# Editing a nanobody against a fungal 4'-phosphopantetheinyl transferase domain

The target is a 4'-phosphopantetheinyl transferase domain-containing protein from Basidiomycota, possibly a single domain of it: MLVGVGVDLVHLARVRSLCSRRTPLKLASRILSTQELDHYTHTAHTLDQQHHYLALRWAAKEAAYKALYPHCKPTWKDLAVSKPARSPKPALAWATDSSFVDPHLAHLAMHLSISHDNDHLVAFVVVEQRQP

The starting binder is a 123-residue nanobody: QVQLQESGGGLVQAGGSLRLSCTASGRTFSIELMGWFRQAPGKEREFVATVNLRAGLTDYADSVKGRFTISRDNAKNTVYLQMNSLKPEDTAVYYCAALDPGFSRDPDDYDYWGQGTQVTVSS

Backbone model:
């Protein structure tokens, strides 16, 4: 059963502006879950890699929030984007250190699609409630 | 830098209404979320309400839902909190706050804060 759909468009110039005001690491600590922050510090070495890493997670998490609203309202730290082994695309999930004991959340499946062109990145999220 | 200025606080009898305003100035183009927190004497700062400035999505603490309404005027970079059916337990200093990016109820996530405005509800 479809719970919601969310879309968000991020212009990378906005991410660069936020990073210049706040530093990439400080912005990362705001957006990223603990598992993502660890991955970020080990994989995003150039400023361009850092901006792209953050823009992708920002767009994905904003789209996810829109898809879940008003059903539930996670923090940025409750969500994580990863690239599962052997997967051609990133996946959105509940963060591993998020202690959601709510059975309602356990039944939600979140689907993520990302597209980018030049200096824009779009994230599209579909949330469904899976039947047991 | 972003500066937030609250106004509209005061003394009101239980059952009454107040409207708080918060105007953002400075480098405001990147603010995505504005909202209100409150702090009663001897208590921690607690979430009251937020509004996402781009999408208009709102969030309310359970204790104020149905009585308080948050709204925005993007042309004036101003957020309003209409507080109806006020109770003595609503007595607190109300702080405007702004966050960029995301949604959060956690005051530790907010970057910008106003000075606060006192709301006192007498019985």
């Amino acid at each position: 059963m479809l719970v919601g759909v969310g879309v968000d468009l991020v212009h990378l110039a906005r991410v660069r502006s936020l990073c210049s005001r706040r530093t990439p690491l400080k912005l990362a600590s705001r957006i990223l879950s603990t598992q993502e922050l660890d991955h970020y510090t080990h994989t995003a070495h150039t400023l361009d890699q850092q901006h792209h890493y953050l823009a992708l997670r920002w767009a994905a998490k904003e789209a996810a929030y829109k898809a879940l609203y008003p059903h539930c309202k996670p923090t940025w730290k409750d969500l994580a984007v990863s690239k599962p082994a052997r997967s051609p695309k990133p996946a959105l999930a509940w963060a591993t250190d998020s202690s959601f004991v709510d059975p309602h959340l356990a039944h939600l499946a979140m689907h993520l699609s990302i597209s980018h062109d030049n200096d824009h990145l779009v994230a599209f999220v579909v949330v469904e409630q899976r039947q047991p | 830098q972003v500066q937030l200025q609250e106004s509209g606080g005061g003394l009101v009898q239980a059952g009454g209404s107040l409207r708080l305003s918060c105007t953002a100035s400075g480098r405001t183009f990147s603010i995505e979320l504005m909202g209100w927190f409150r702090q009663a004497p001897g208590k921690e700062r607690e979430f009251v309400a937020t509004v996402n400035l781009r999408a208009g999505l709102t969030d309310y603490a359970d204790s104020v839902k149905g009585r308080f309404t948050i709204s925005r005027d993007n042309a004036k970079n101003t957020v309003y909190l209409q507080m109806n059916s006020l109770k003595p337990e609503d007595t607190a200093v109300y702080y405007c706050a702004a966050l960029d990016p995301g949604f959060s109820r956690d005051p530790d996530d907010y970057d910008y804060w106003g000075q606060g405005t006192q709301v006192t509800v007498s019985s």

The target site is largely helical and rich in positive charge, with Arg14, Arg21, Arg22, Arg30 and Lys66. It also offers acidic Asp8 and Glu62, the nonpolar side chains of Leu18, Leu27, Trp58, Tyr65 and Trp76, and a loop carrying Tyr69 and Lys73. All three of the nanobody's binding loops, CDR1 to CDR3, reach it.

Each effect is judged from a modelled interface, so structures and outcomes alike are computed, not measured. Every mutant is compared with the parent sequence, the best design up to that point. Numbering runs sequentially along each chain, not by an antibody scheme, and residues belong to the binder unless marked as the target's.

## p.Ser30Ile

Predicted affinity decreases. In CDR1, Ser30 hydrogen-bonds to target Arg21 and, through the backbone, to target Arg14. Isoleucine is bulkier and lacks a hydroxyl, which may suit these polar neighbours poorly, but the mutant cannot be docked reliably enough to tell.

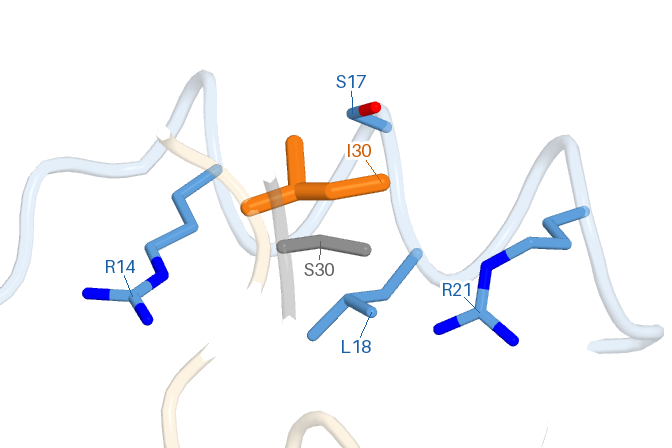
The p.Ser30Ile edit, old side chain in gray and new in orange, with target Arg14, Ser17, Leu18 and Arg21 in blue. Dashes in these pictures mark polar contacts in a single prediction; the description keeps to bonds found in a majority of the models.

## p.Arg54Thr + p.Leu57Val + p.Thr58Asp + p.Gly102Pro

Predicted affinity decreases sharply, and the binding mode becomes uncertain. In the parent's CDR2, Arg54 forms salt bridges with target Asp8 and Glu62, Leu57 rests against target Tyr65 and Tyr69, and Thr58 makes a backbone hydrogen bond to that same Tyr69. Disturbing all three while stiffening CDR3 with proline may be too much.

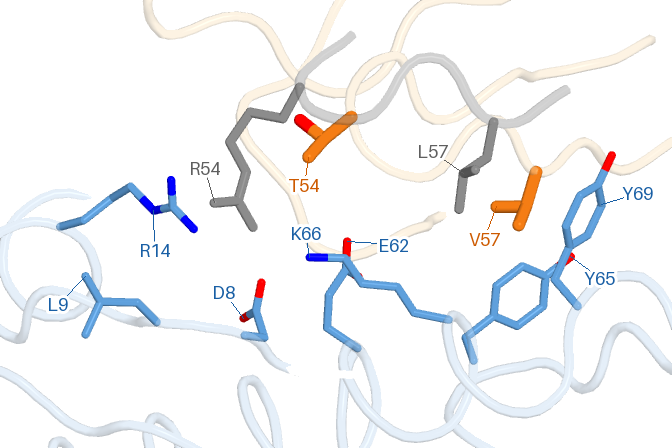
The p.Arg54Thr and p.Leu57Val edits near target Asp8, Glu62, Tyr65 and Tyr69.

## p.Phe103His

This edit brings a large increase in predicted affinity and is carried forward. Phe103, in CDR3, lies against target Tyr65. Histidine keeps that contact, adds packing against target Glu62 and Trp76, and hydrogen-bonds to the glutamate. A flat ring with polar nitrogens seems to suit a spot that is both aromatic and acidic. Elsewhere, Asp100 gains a backbone hydrogen bond to target Arg30, while Arg54 loses its salt bridge to target Glu62.

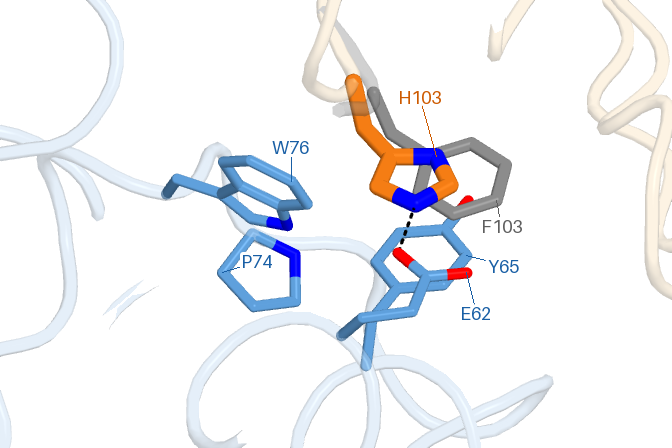
The p.Phe103His edit among target Glu62, Tyr65, Pro74 and Trp76.

## p.Ser30Gly + p.Glu32Gln + p.Leu99Val + p.His103Phe

Here predicted affinity decreases greatly. Phe103 still packs but cannot make histidine's side-chain hydrogen bond to target Glu62. Gly30 gives up target Leu18 and Arg21, Gln32 in CDR1 drops the salt bridge to target Arg14, and the shorter Val99 in CDR3 scarcely reaches target Arg30. Losing histidine probably contributes, although the edits cannot be separated.

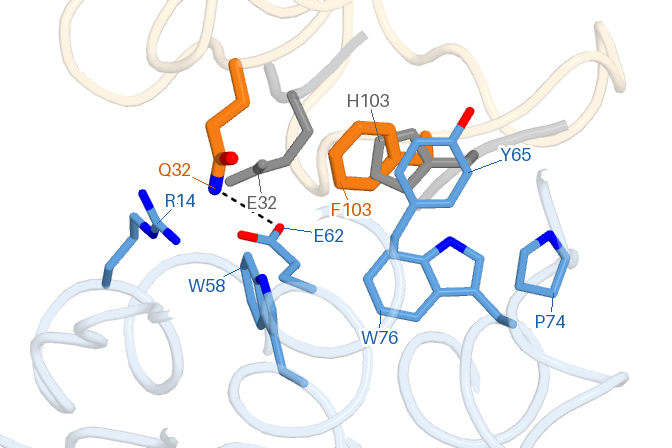
The p.His103Phe and p.Glu32Gln edits with target Arg14, Glu62, Tyr65 and Trp76.

## p.Arg54Tyr + p.Pro101Val

The pair decreases predicted affinity. Tyr54 exchanges a salt bridge with target Asp8 for packing and a hydrogen bond with target Arg14, which loses its salt bridge to the binder's Glu32. In CDR3, Val101 stays against target Trp58 and Trp76 but swaps target Leu27 for Ile31. Either the lost charge pairs or the loss of proline's rigidity could matter.

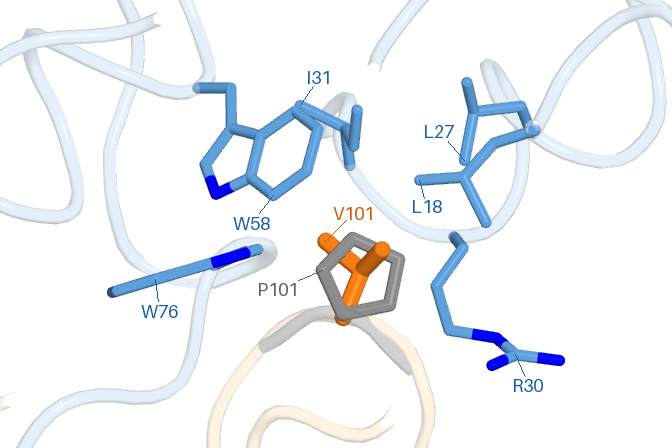
The p.Pro101Val edit beside target Leu27, Ile31, Trp58 and Trp76.

## p.Ser30Thr + p.Thr58Ile + p.Gly102Phe + p.Asp111Gly

A steep decrease in predicted affinity follows, with no dependable docking. The edits remove the Thr58 hydroxyl, which bonds to target Tyr69, and the CDR3 carboxylate of Asp111, which pairs with target Arg22 and Arg30. They also enlarge Ser30 and put a ring where Gly102 grazes target Trp76, so crowding is another possibility.

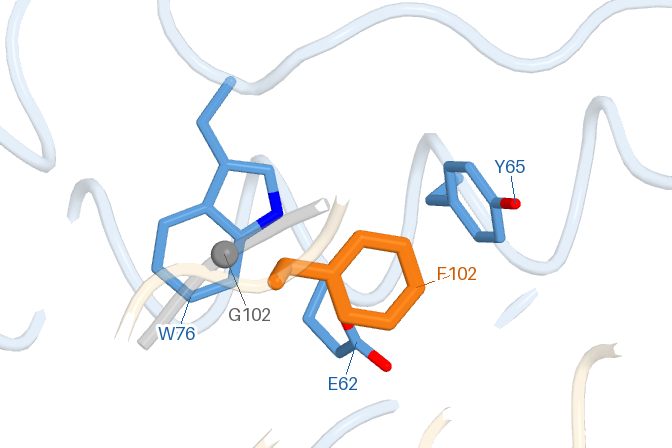
The p.Gly102Phe edit, laid onto the parent's pose, with target Glu62, Tyr65 and Trp76.

## p.Glu32Val + p.Asn52His + p.Arg54Gln + p.Ser104Gly

Predicted affinity increases, and this mutant becomes the parent sequence. Val32 gives up a salt bridge with target Arg14 but packs against target Trp76 and no longer places a negative charge near target Glu62. In CDR2, His52 keeps asparagine's hydrogen bond to that glutamate and adds packing.

Gln54 loses the salt bridge to target Asp8 but also removes a positive charge from beside target Arg14 and Lys66. Position 104, in CDR3, only brushes target Thr75 before and after. Less repulsion and better packing plausibly explain the gain, which belongs to the set as a whole.

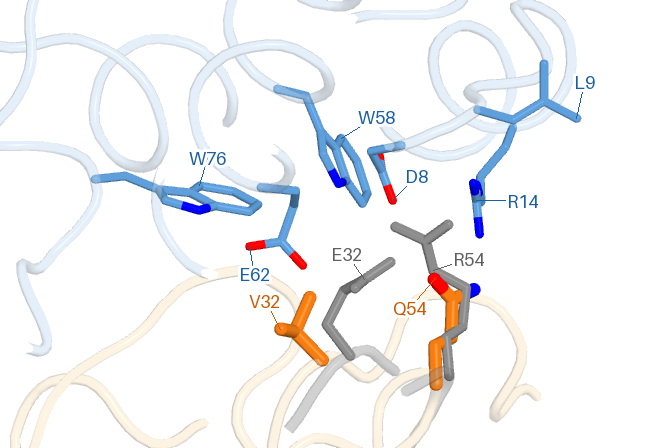
The p.Arg54Gln and p.Glu32Val edits with target Asp8, Arg14, Glu62 and Trp76.

## p.Phe29Ile + p.Ser30Thr + p.Val32Asp + p.Asp111Asn

These edits decrease predicted affinity substantially. Asp32 pairs with target Arg14 but abandons target Trp76 and puts negative charge back near target Glu62, against which His103 stops packing. In CDR1, Ile29 loses phenylalanine's contact with target Arg14, and Thr30 trades target Leu18 and Arg21 for a backbone bond to that Arg14. Neutral Asn111 loses both salt bridges. No single loss can be blamed.

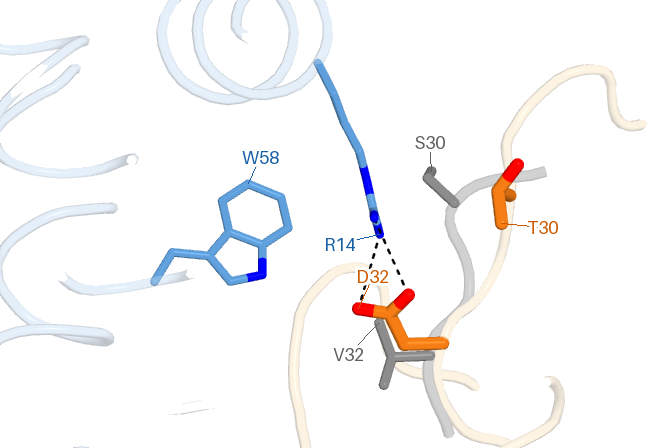
The p.Ser30Thr and p.Val32Asp edits near target Arg14 and Trp58, with the old binder laid onto the new pose.

## p.Thr58Ile + p.Asp111Ser

The result is a large decrease in predicted affinity. Ile58 keeps a backbone hydrogen bond to target Tyr69 but loses the side-chain one, along with a backbone bond to target Lys73. Ser111 hardly reaches target Arg22 and Arg30, and Val32 leaves target Trp76. Both edits remove polar contacts, and their shares are unknown.

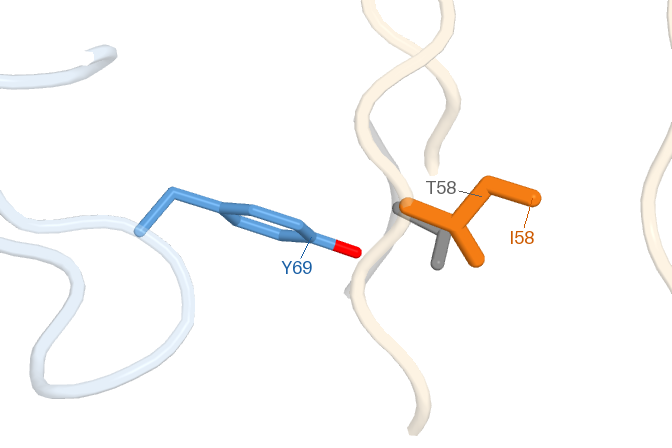
The p.Thr58Ile edit next to target Tyr69.

## p.Phe29Met + p.His52Phe + p.Thr58Ile + p.Tyr112Arg

Predicted affinity decreases heavily, and the mutant finds no reliable placement. Phe52 and Ile58 lack the groups that bond to target Glu62 and Tyr69, and Met29 replaces the ring lying on target Arg14. In CDR3, Tyr112 hydrogen-bonds to target Arg21, so an arginine there might be repelled.

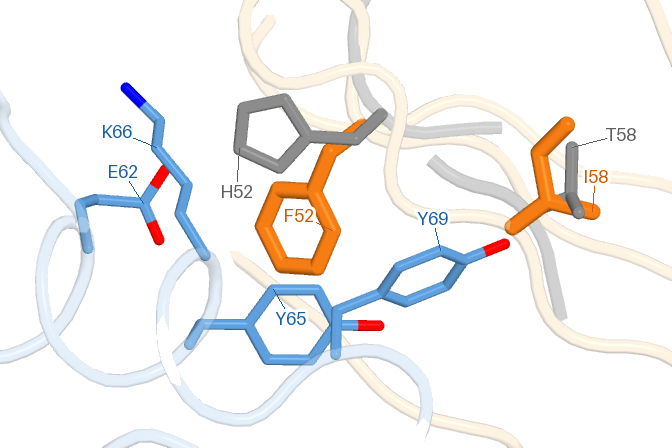
The p.His52Phe and p.Thr58Ile edits, laid onto the parent's pose, with target Glu62, Tyr65, Lys66 and Tyr69.

## p.Asp100Tyr

On its own, this edit greatly decreases predicted affinity. Asp100 makes a salt bridge with target Arg21 and a backbone hydrogen bond with target Arg22. Tyrosine instead packs against target Arg14, Leu18 and Trp58 and takes over Pro101's backbone bond to target Arg30, while Val32 loses target Trp76. The added packing apparently cannot replace a small acid among arginines.

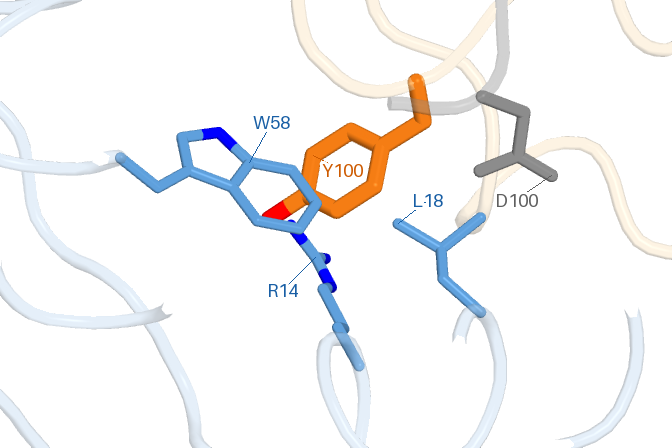
The p.Asp100Tyr edit with target Arg14, Leu18 and Trp58, the old binder laid onto the new pose.

## p.Gln54Tyr

Predicted affinity decreases markedly. Gln54 makes only glancing contact with target Asp8, whereas tyrosine hydrogen-bonds to target Arg14. However, Val32 comes away from target Trp76, suggesting that the ring unsettles the neighbouring fit. A new hydrogen bond need not mean a better interface.

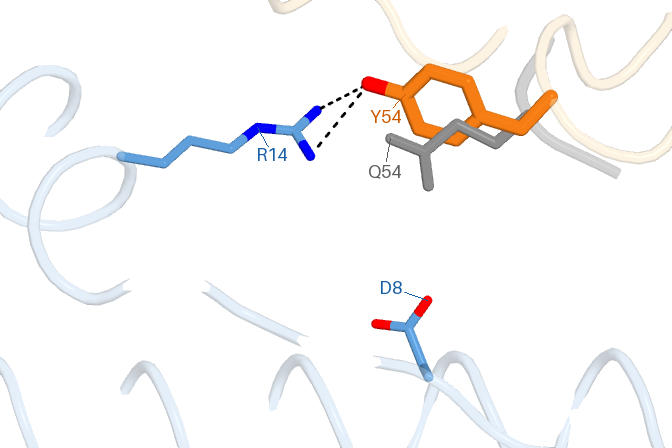
The p.Gln54Tyr edit near target Asp8 and Arg14.

## p.Val32Leu + p.Thr58Trp

With these larger side chains, predicted affinity decreases. Leu32 retains target Trp76 and also presses on target Glu62, a charged partner for a nonpolar group. The binder's new Trp58 keeps only the backbone bond to target Tyr69, losing threonine's side-chain bond and the link to target Lys73. Either change could be responsible.

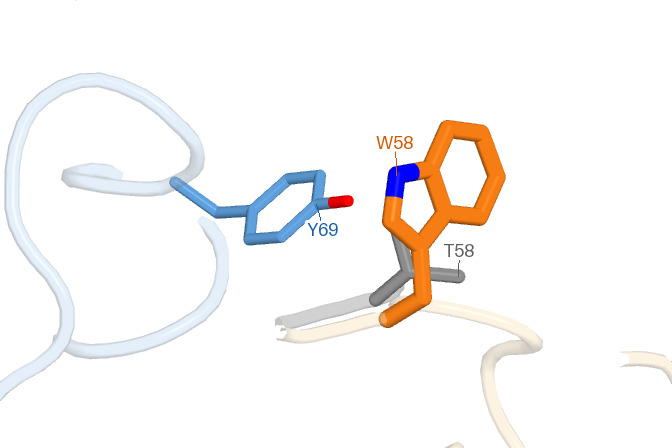
The p.Thr58Trp edit beside target Tyr69.

## p.Phe29Asp + p.Asp111Asn

Predicted affinity increases, and both edits enter the parent sequence. The contacts do not explain why. Asp29 only skims target Arg14 and Arg21, Asn111 loses the salt bridges to target Arg22 and Arg30, and Thr58 loses its backbone bond to target Lys73. Longer-range attraction between Asp29 and the arginines may help. Evidently the Asp111 salt bridges are dispensable here, which cautions against blaming their loss for earlier decreases.

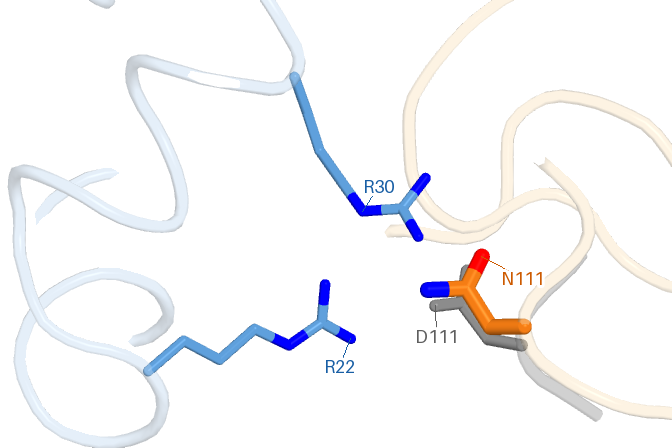
The p.Asp111Asn edit with target Arg22 and Arg30.

## p.Arg27Leu

Predicted affinity is essentially unchanged, and the parent sequence stays. Arg27, in CDR1, hydrogen-bonds to target Ser17 and lies against target Arg21 despite their like charges. Leucine makes no lasting contact, so lost bonding and relieved repulsion may cancel. Ser30 also gains a hydrogen bond to target Arg21, while His52 stops packing against target Glu62.

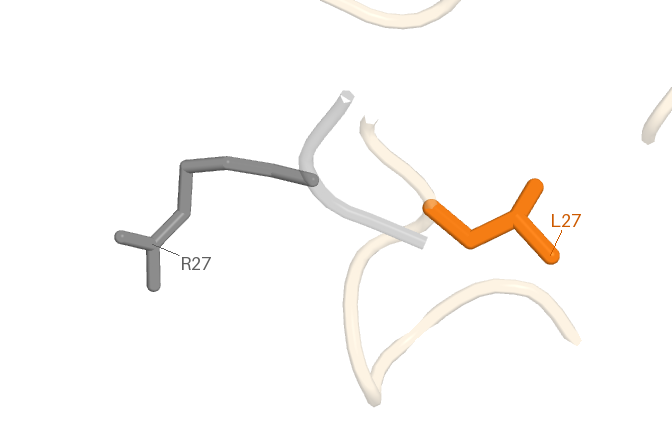
The p.Arg27Leu edit, with the old binder laid onto the new pose and no target residue near enough to draw.

## p.Arg27Ile + p.Asp29Gly + p.Gln54Phe + p.Asp100Val

This combination strongly decreases predicted affinity and leaves the docking in doubt. In the current parent, Gln54 hydrogen-bonds to target Lys66 and Asp100 forms a salt bridge with target Arg22. Neither replacement can do the same, and two more charges vanish from CDR1. The result fits the earlier single edits at 54 and 100 without isolating either.

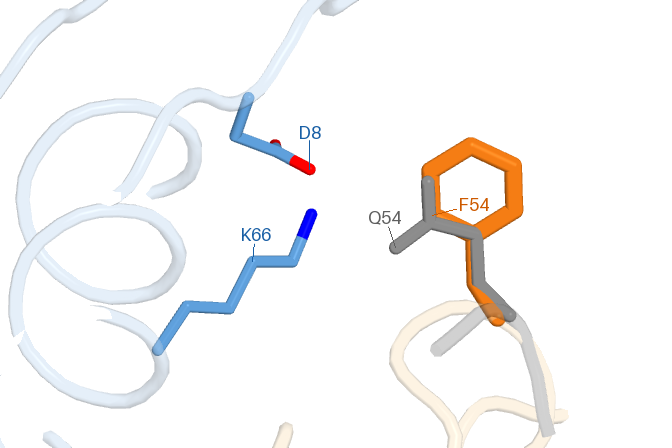
The p.Gln54Phe edit, laid onto the parent's pose, near target Asp8 and Lys66.

## p.Val32Ile + p.Gly102Phe + p.His103Phe + p.Asn111Asp

Predicted affinity decreases by a wide margin, and no trustworthy complex emerges. Phe103 removes the hydrogen-bonding ring from target Glu62, while Ile32 and Phe102 may crowd target Trp76. Restoring the acid at 111 does not rescue the mutant.

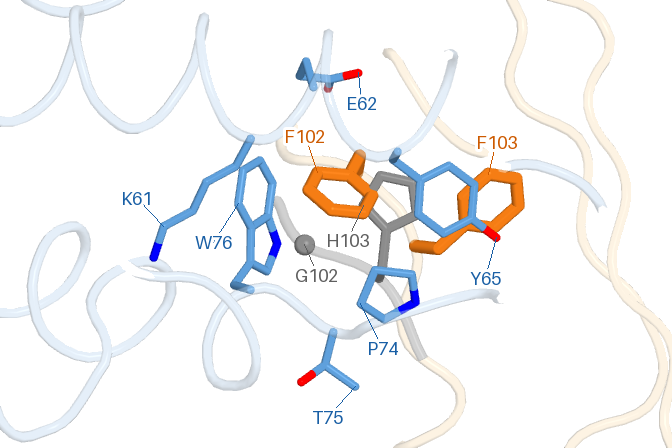
The p.His103Phe and p.Gly102Phe edits among target Lys61, Glu62, Tyr65 and Trp76.

## p.Val32Ile + p.Pro101Glu

The decrease in predicted affinity is large. Ile32 still touches target Trp76. Glu101 keeps proline's contacts with target Leu27, Arg30, Trp58 and Trp76 and adds salt bridges to target Arg22 and Arg30. Yet Asp100 loses its backbone bond to target Arg22, and His52 its packing against target Glu62. Burying a charge or loosening the loop may outweigh the new pairs, though Ile32 could contribute.

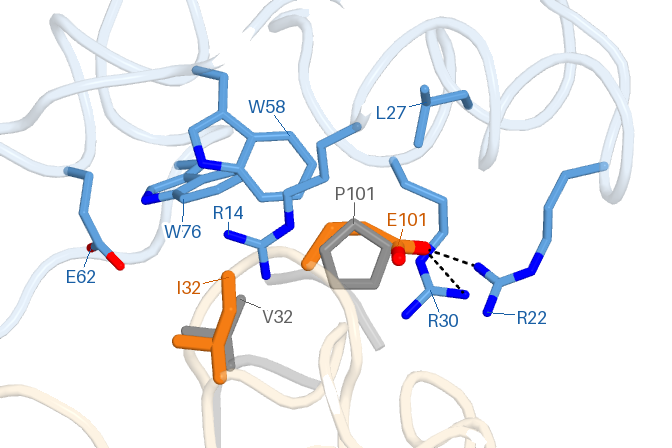
The p.Pro101Glu and p.Val32Ile edits with target Arg22, Leu27, Arg30, Trp58 and Trp76.

## What this target wants from a binder

The best design carries p.Phe29Asp + p.Glu32Val + p.Asn52His + p.Arg54Gln + p.Phe103His + p.Ser104Gly + p.Asp111Asn. Its interface is modelled with confidence, and its predicted affinity is far above that of the starting nanobody.

Final sequence: QVQLQESGGGLVQAGGSLRLSCTASGRTDSIVLMGWFRQAPGKEREFVATVHLQAGLTDYADSVKGRFTISRDNAKNTVYLQMNSLKPEDTAVYYCAALDPGHGRDPDDYNYWGQGTQVTVSS

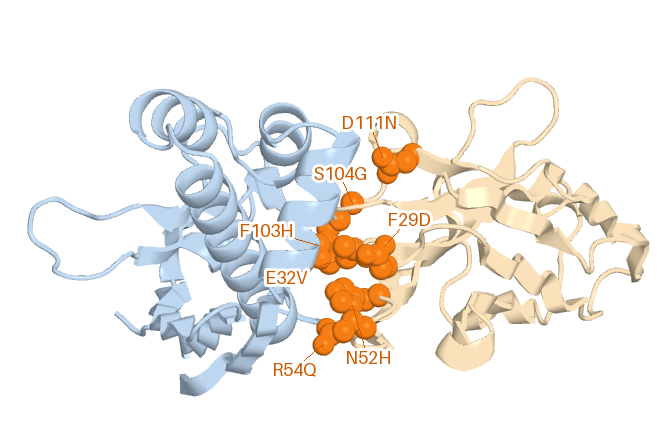
The final complex, with the target in pale blue, the binder in pale orange and the side chains that differ from the start as orange spheres.

Single edits give the clearest guidance. The predictions favor histidine at 103, bonding to target Glu62 while packing against target Tyr65 and Trp76. They favor aspartate over tyrosine at 100, facing target Arg21 and Arg22, and glutamine over tyrosine at 54, near target Lys66. Small, polar serine does better than isoleucine at 30.

Combined edits give more tentative support to compact, nonpolar Val32 and Pro101 against the target's tryptophans, His52 at target Glu62, and the Thr58 hydroxyl at target Tyr69. Leu57 packs against the target's tyrosines, Asp59 pairs with target Lys73, and Asp109 makes a backbone bond to target Arg30, though none is tested alone. Position 27 tolerates leucine, and 111 need not be acidic.

The predictions disfavor large rings at 54 and 100 and, less certainly, replacing Gly102 or putting an acid at 32 or 101. Although the site is rich in arginine, extra salt bridges do not reliably increase predicted affinity, especially when they come at the expense of neighbouring packing.